# Mutating an antibody Fv against Acinetobacter RecX

The target is the regulatory protein RecX from Acinetobacter: MGFFNTSDQDNHVHNLLLNKKEILMEYRVDVLVEKYIGASKEIQQIIVQILKERGYSSREIEHMLKENK

The starting antibody Fv, numbered sequentially along each chain, is: VH: QVQLVESGGGVVQPGRSLRLSCAASGFTFKLFRMHWVRQAPGKGLEWVAVIFTSGISTYSVDSVKGRFTISRDNSKNTLFLQMNSLRAEDTAVYYCAKQGVEPRPKRSSGVWGQGTTVTVSS VL: QSVLTQPPSVSAAPGQKVTISCSGSSSIFGKNLFSWYQQLPGTAPKLLIYDDNKRPSGIPDRFSGSKSGTSTTLGITGLQTGDEADYYCGTFDDSRNELVFGGGTKLTVL

Backbone model:
């Protein structure tokens, strides 16, 4: 059961981000790297989070995403 | 279909060198960490070395440090193990292994090659 | 010297269930996800379980994995003679940047 206050609005934004992340999590890593180029800052941050969760180091992520500039 | 095919094994005398290769296909090789794992006759699995995706970071088991060098050529989808100063205790089947599993591909990752045999004897 | 401890052998009759344990320190179990590998005689290891409890495509649901405390467990139900093999637990230890294996468990199907 949800609560209707300032945390309800924060929860709504959080849930929208989780939905986008759940969609992006379905992609292979090469597809995520391609989608990073030209994506909004929000989508780029979600992609970096997914790559960290898949076990890539920060240095690996920098190299993966740098190649696609 | 992910495939890993090792080659370069053989019978050599102690102190000699061998270079193992692992040809990879069916995945974007440059985006995955790769390992060498060995198994001495009648023994369990022993991790030998890992190389990270760009080829810059490598780590290895202490017993091979200074003697073995792991490397990769991402343009040719190939992993290598240069083995110098070979010893009898390096005798094993050497497997190439991919680290990680794609989140939702129908094909599982975590694939191992069939191995290449290195025998070090006088 | 394995940091992951497995029993050297287990056995059970066809059709029965067996579990294979793999235990280690709280540090390795608190941070890492575990895999299980099957090695049939004369063959390369094959991935059975990853991320503690997930099965790759093609692995039947009679193989299962679980993790609790400082132990991970492979469960095999409906044992078949073809399940006779060596089984290894393993994980990539992020703190040491190395792949770690248990010593292996020989399963005999009687």
């Amino acid at each position: 059961m949800g609560f209707f206050n300032t945390s309800d609005q924060d929860n709504h934004v959080h849930n929208l981000l989780l939905n986008k992340k759940e969609i992006l999590m379905e992609y292979r890593v090469d597809v995520l790297v391609e989608k990073y180029i030209g994506a909004s800052k929000e989508i780029q941050q979600i992609i970096v989070q997914i790559l960290k969760e898949r076990g890539y180091s920060s240095r690996e992520i920098e190299h993966m995403l740098k190649e696609n500039k | 279909q992910v495939q890993l095919v090792e080659s370069g094994g053989g019978v050599v005398q102690p102190g000699r060198s061998l270079r193992l290769s692992c040809a990879a296909s069916g995945f974007t090789f440059k985006l995955f960490r790769m390992h060498w794992v060995r198994q001495a006759p009648g023994k369990g699995l022993e991790w030998v070395a890992v190389i990270f995706t760009s080829g810059i970071s490598t780590y290895s088991v202490d017993s091979v440090k200074g003697r073995f060098t792991i490397s990769r050529d991402n343009s040719k989808n190939t992993l290598f193990l240069q083995m110098n100063s070979l010893r009898a205790e390096d005798t094993a089947v050497y497997y190439c292994a991919k680290q990680g599993v794609e989140p939702r591909p129908k094909r599982s990752s975590g694939v191992w090659g069939q191995g290449t045999t290195v025998t070090v004897s006088s | 010297q394995s940091v992951l401890t497995q029993p050297p052998s287990v056995s059970a009759a066809p059709g029965q269930k067996v579990t294979i344990s793999c235990s280690g320190s709280s540090s390795i179990f608190g941070k890492n996800l575990f895999s299980w590998y099957q090695q049939l005689p004369g063959t390369a290891p094959k991935l059975l379980i990853y991320d503690d409890n997930k099965r790759p495509s093609g692995i039947p649901d009679r193989f299962s994995g679980s993790k609790s405390g400082t132990s991970t467990t492979l469960g095999i139900t409906g044992l078949q003679t073809g399940d006779e093999a060596d089984y290894y637990c393993g994980t990539f230890d992020d703190s040491r940047n190395e792949l770690v294996f248990g010593g292996g468990t020989k399963l005999t199907v009687l």

All structures and outcomes described here are computed, and none has been confirmed by experiment.

## Heavy L31I

With heavy L31I, predicted binding drops below that of the starting design, which is the current lead. Heavy Leu31, in CDR-H1, rests against target Val29, Asp30 and Met64 and makes a backbone hydrogen bond to target Tyr56. The mutant cannot be placed reliably on the target. Isoleucine is as hydrophobic as leucine but branches closer to the backbone, so the difficulty is probably one of shape.

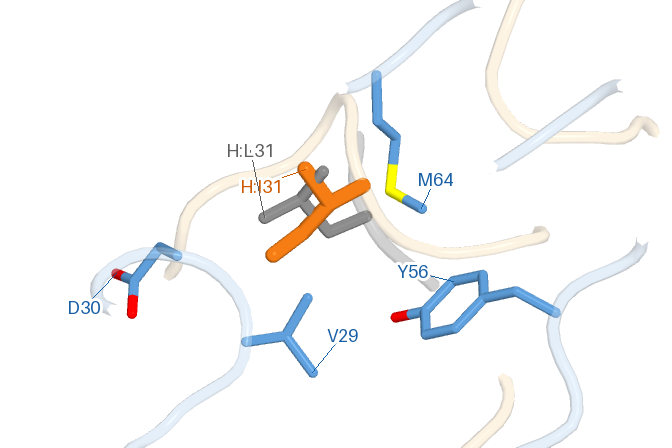
Heavy L31I is shown with the old side chain in gray, the new one in orange, and target Val29, Asp30, Tyr56 and Met64 in blue. Here and below, any dashes link polar atoms that lie close in one sampled model; some don't hold up in repeat predictions, and the text doesn't count them.

## Heavy R104W

The effect of heavy R104W on predicted binding, judged against the current lead, is a reduction. Heavy Arg104, in CDR-H3, lies against target Glu26, whereas the position of the tryptophan is uncertain. A flexible, positive side chain plausibly suits this acidic neighbor better than a rigid, neutral ring system.

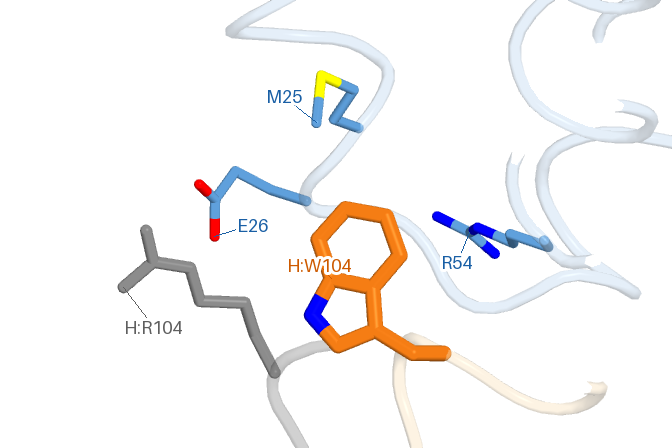
Heavy R104W is overlaid on the earlier pose beside target Met25, Glu26 and Arg54.

## Heavy P103K + light L33Y

The mutant carrying heavy P103K + light L33Y is predicted to underperform the current lead. Heavy Pro103, in CDR-H3, touches target Arg54, while light Leu33, in CDR-L1, has no lasting contact with the target. No dependable complex emerges for the mutant. Lysine could be repelled by the target arginine, but the light-chain mutation may also contribute.

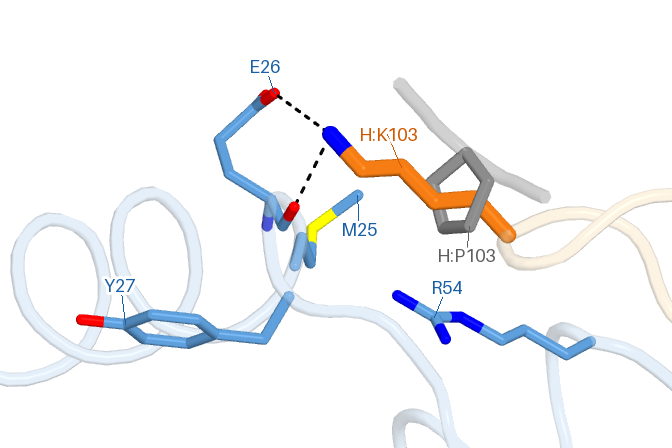
Heavy P103K is shown with target Met25, Glu26, Tyr27 and Arg54.

## Heavy S54N + E102G

With heavy S54N + E102G, modelled binding drops. In the current lead, heavy Ser54 of CDR-H2 meets target His63, and heavy Glu102 of CDR-H3 meets target Arg28. The mutant's placement is too uncertain for its contacts to explain the loss, and neither mutation can be blamed separately.

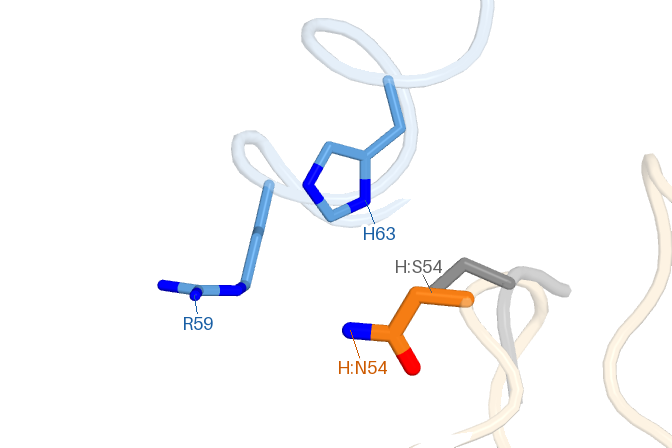
Heavy S54N is overlaid on the earlier pose beside target Arg59 and His63.

## Heavy T53K

Judged against the current lead, heavy T53K reduces predicted binding. Heavy Thr53, in CDR-H2, fits against target Tyr56 and Glu60, with a backbone hydrogen bond to the latter. Lysine might seem a natural partner for the glutamate, yet the mutant finds no convincing orientation. Its long, charged side chain may be unsuited to a space that holds a compact residue.

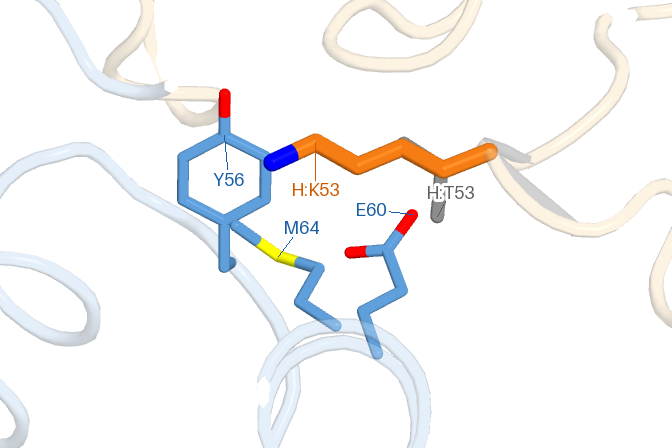
Heavy T53K is overlaid on the earlier pose beside target Tyr56, Glu60 and Met64.

## Heavy P103A

The heavy P103A mutant matches the current lead in predicted binding. Proline lies against target Arg54, and alanine only grazes it. This suggests that neither the proline ring nor its close contact is essential. The mutation is not carried forward.

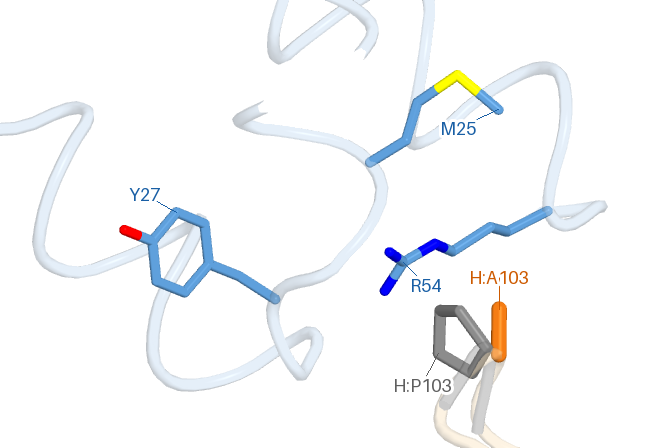
Heavy P103A is shown with target Met25, Tyr27 and Arg54.

## Heavy L31R

With heavy L31R, computed binding falls below that of the current lead, and the arrangement of the complex becomes uncertain. Arginine could in principle pair with target Asp30, but leucine also covers the nonpolar target residues Val29 and Met64. Placing a charge against them probably costs more than such a pairing would return.

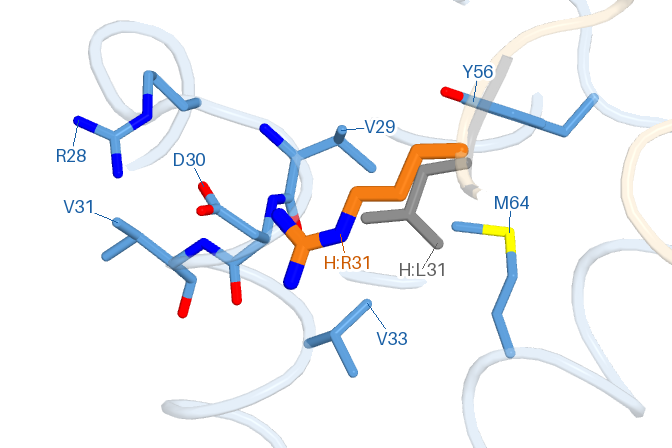
Heavy L31R is overlaid on the earlier pose near target Val29, Asp30, Val33, Tyr56 and Met64.

## Heavy R33H + R104S

The predicted effect of heavy R33H + R104S is weaker binding than in the current lead. Heavy Arg33, in CDR-H1, forms a salt bridge with target Glu60 and a hydrogen bond to the backbone of target Gly55, while heavy Arg104 contacts target Glu26. The mutant has no reliable placement. Both replacements are shorter and largely uncharged, so poorer charge complementarity is a likely cause, although their effects cannot be separated.

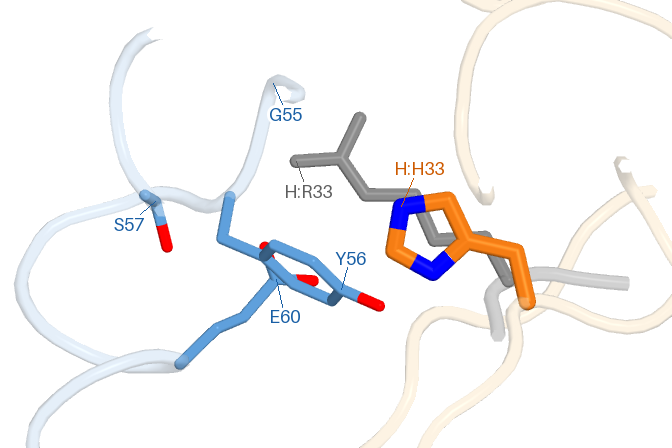
Heavy R33H is shown with target Gly55, Tyr56, Ser57 and Glu60.

## Heavy S57D + E102G

The mutant carrying heavy S57D + E102G is predicted to outperform the current lead by a wide margin. Heavy Ser57, in CDR-H2, has no persistent target contact, but aspartate there forms a salt bridge with target Arg59, and heavy Ile56 settles against the same arginine. Glycine at heavy position 102 gives up the contact with target Arg28.

The new charge pair is an attractive explanation, particularly since E102G fares poorly alongside S54N. However, glycine may also help CDR-H3 adjust, and neither mutation is tested alone. Both are carried forward in what is now the current lead.

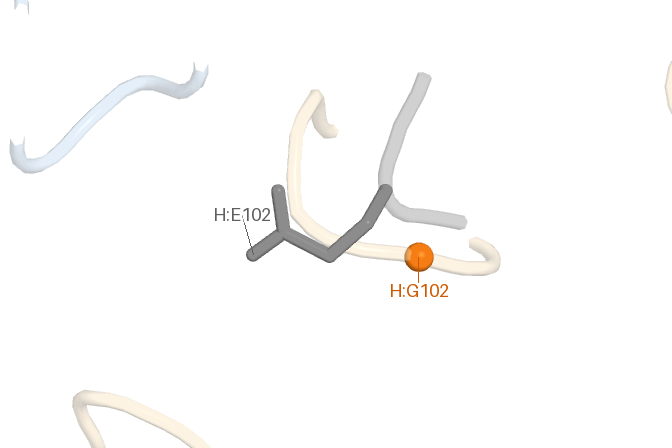
Heavy E102G is shown with the old binder overlaid on the new pose and no target residue near enough to draw.

## Heavy P105M

With heavy P105M, predicted binding rises above that of the current lead. Heavy Pro105, in CDR-H3, only brushes target Arg54 and Tyr56, whereas methionine packs against that arginine. Its longer, flexible side chain may reach the arginine's hydrocarbon portion, and removing proline may also relax the loop. This mutant becomes the current lead.

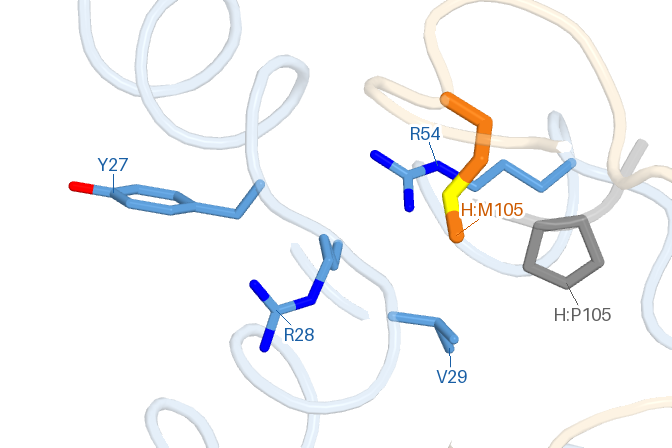
Heavy P105M is shown near target Tyr27, Arg28, Val29 and Arg54, with the old binder overlaid on the new pose.

## Heavy T53V + S54N

The effect of heavy T53V + S54N on predicted binding, judged against the current lead, is an improvement. Valine resembles threonine in shape but has a methyl group in place of the hydroxyl. Heavy Val53 gives up the side-chain hydrogen bond to target Glu60, keeps the backbone hydrogen bond and the packing against target Tyr56 and Glu60, and now reaches target Met64. Heavy Asn54 contacts target His63 as serine does, while heavy Ile56 loses touch with target Arg59.

The added nonpolar contact may outweigh these losses, although a contribution from asparagine cannot be excluded. Both mutations join the current lead.

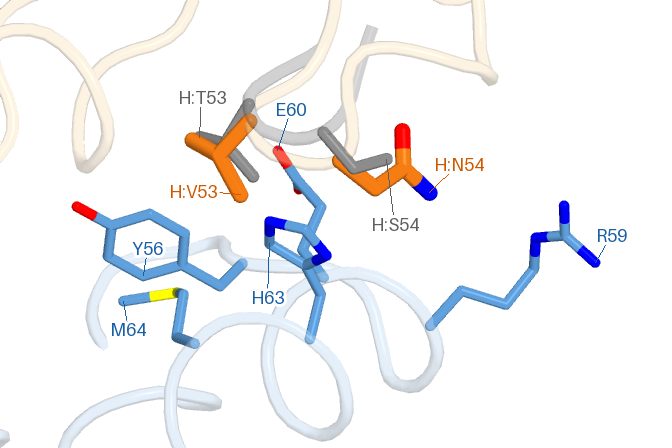
Heavy T53V + S54N is shown with target Tyr56, Arg59, Glu60, His63 and Met64.

## Heavy L31Y

The heavy L31Y mutant is predicted to bind about as well as the current lead. Tyrosine preserves leucine's contacts with target Val29, Asp30, Val33 and Met64 and the backbone hydrogen bond to target Tyr56. It adds a hydrogen bond to target Asn68, without evident benefit. Taken with isoleucine and arginine, this suggests that the site tolerates bulk if the side chain is uncharged and unbranched at the beta carbon. Leucine is retained.

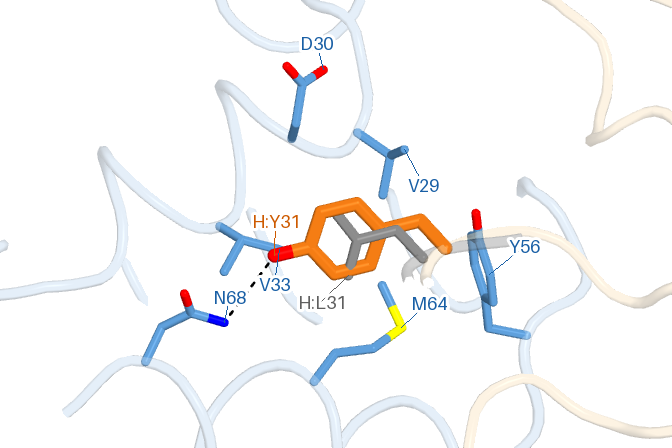
Heavy L31Y is shown with target Val29, Asp30, Val33, Tyr56, Met64 and Asn68.

## Heavy S108D

With heavy S108D, modelled binding holds steady. Heavy Ser108, in CDR-H3, has no consistent target contact, and aspartate makes only a glancing one with target Arg28. Meanwhile heavy Arg107 comes to lie against that arginine, bringing like charges together, which may offset any attraction. The current lead is unchanged.

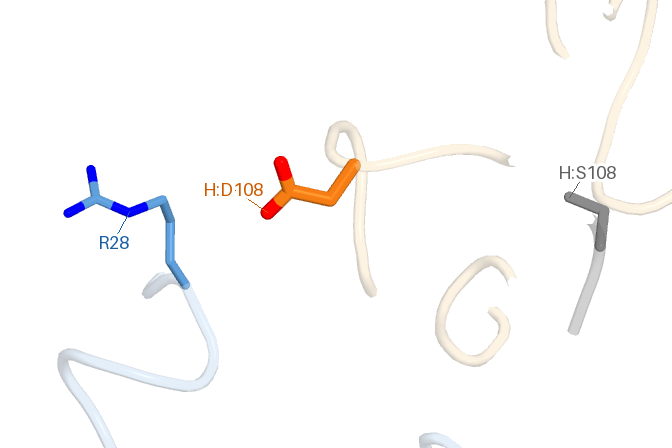
Heavy S108D is shown beside target Arg28, with the old binder overlaid on the new pose.

## Heavy F52K

Judged against the current lead, heavy F52K lowers predicted binding. Heavy Phe52, in CDR-H2, lies against target Glu60, and lysine does the same without forming a salt bridge. The contacts therefore do not explain the loss, though the ring may offer a broader, firmer packing surface. Phenylalanine stays.

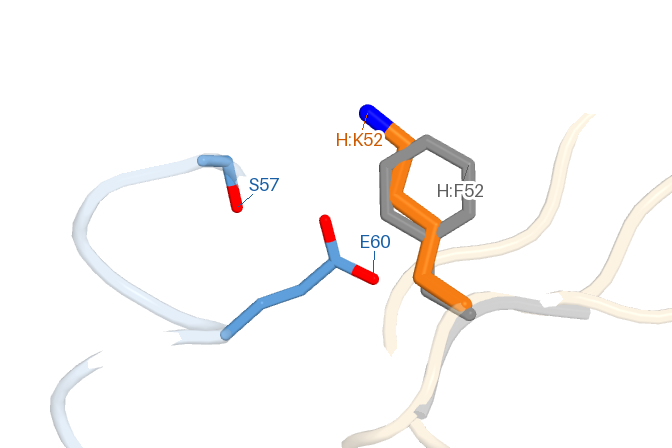
Heavy F52K is shown with target Ser57 and Glu60.

## Heavy R107Y

The heavy R107Y mutant matches the current lead in computed binding. Heavy Arg107, in CDR-H3, only skims target Gly55, and tyrosine makes no sustained contact. The position appears peripheral, and the mutation is not kept.

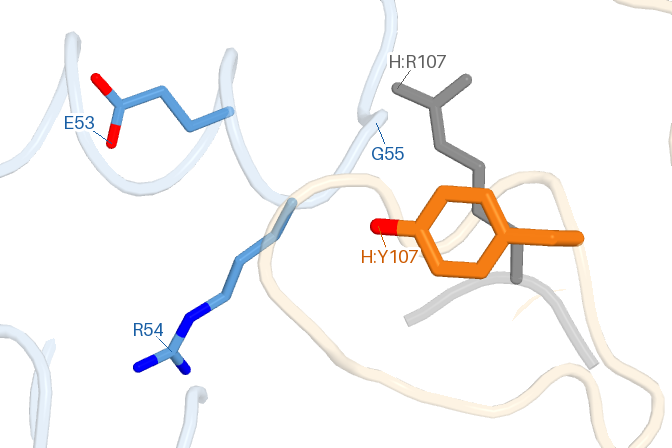
Heavy R107Y is shown with target Glu53, Arg54 and Gly55.

## Heavy T53V + S54N + S57D + E102G + P105M

The best design of the series combines these mutations. Its interface is modelled with confidence, and it is predicted to bind far better than the starting Fv.

Its sequence is: VH: QVQLVESGGGVVQPGRSLRLSCAASGFTFKLFRMHWVRQAPGKGLEWVAVIFVNGIDTYSVDSVKGRFTISRDNSKNTLFLQMNSLRAEDTAVYYCAKQGVGPRMKRSSGVWGQGTTVTVSS VL: QSVLTQPPSVSAAPGQKVTISCSGSSSIFGKNLFSWYQQLPGTAPKLLIYDDNKRPSGIPDRFSGSKSGTSTTLGITGLQTGDEADYYCGTFDDSRNELVFGGGTKLTVL

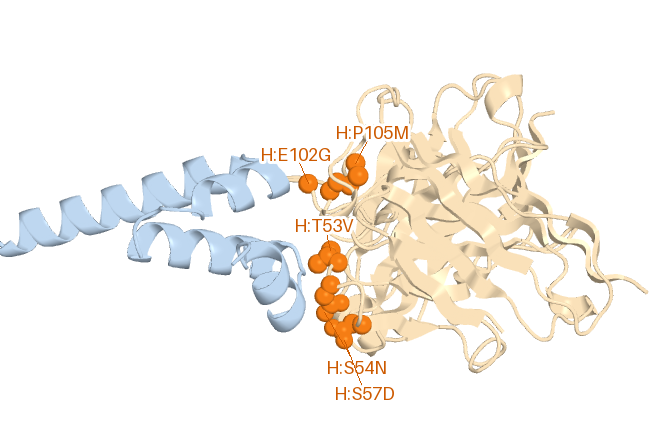
The whole final complex is shown with the target in pale blue, the binder in pale orange, and side chains that differ from the start as orange spheres.

## What RecX wants from a binder

The predictions favor an interface carried by the heavy chain, with nonpolar packing flanked by charge pairs. Heavy position 31 suits leucine or tyrosine against target Val29, Val33 and Met64. Heavy position 53 suits a compact residue such as valine, here accompanied by heavy Asn54. Phenylalanine is favored at heavy position 52 against target Glu60, and methionine at heavy position 105 against target Arg54. The salt bridges of the best design join heavy Arg33 to target Glu60, heavy Asp57 to target Arg59, and heavy Arg104 to target Glu26.

On the heavy chain, the predictions disfavor isoleucine or arginine at 31, lysine at 52 or 53, tryptophan at 104, and the joint loss of Arg33 and Arg104. Heavy positions 103, 107 and 108 tolerate some change without gain. A nearby opposite charge is thus not reason enough to introduce a charged residue: the predictions favor charge where it can form a salt bridge while leaving the uncharged packing intact.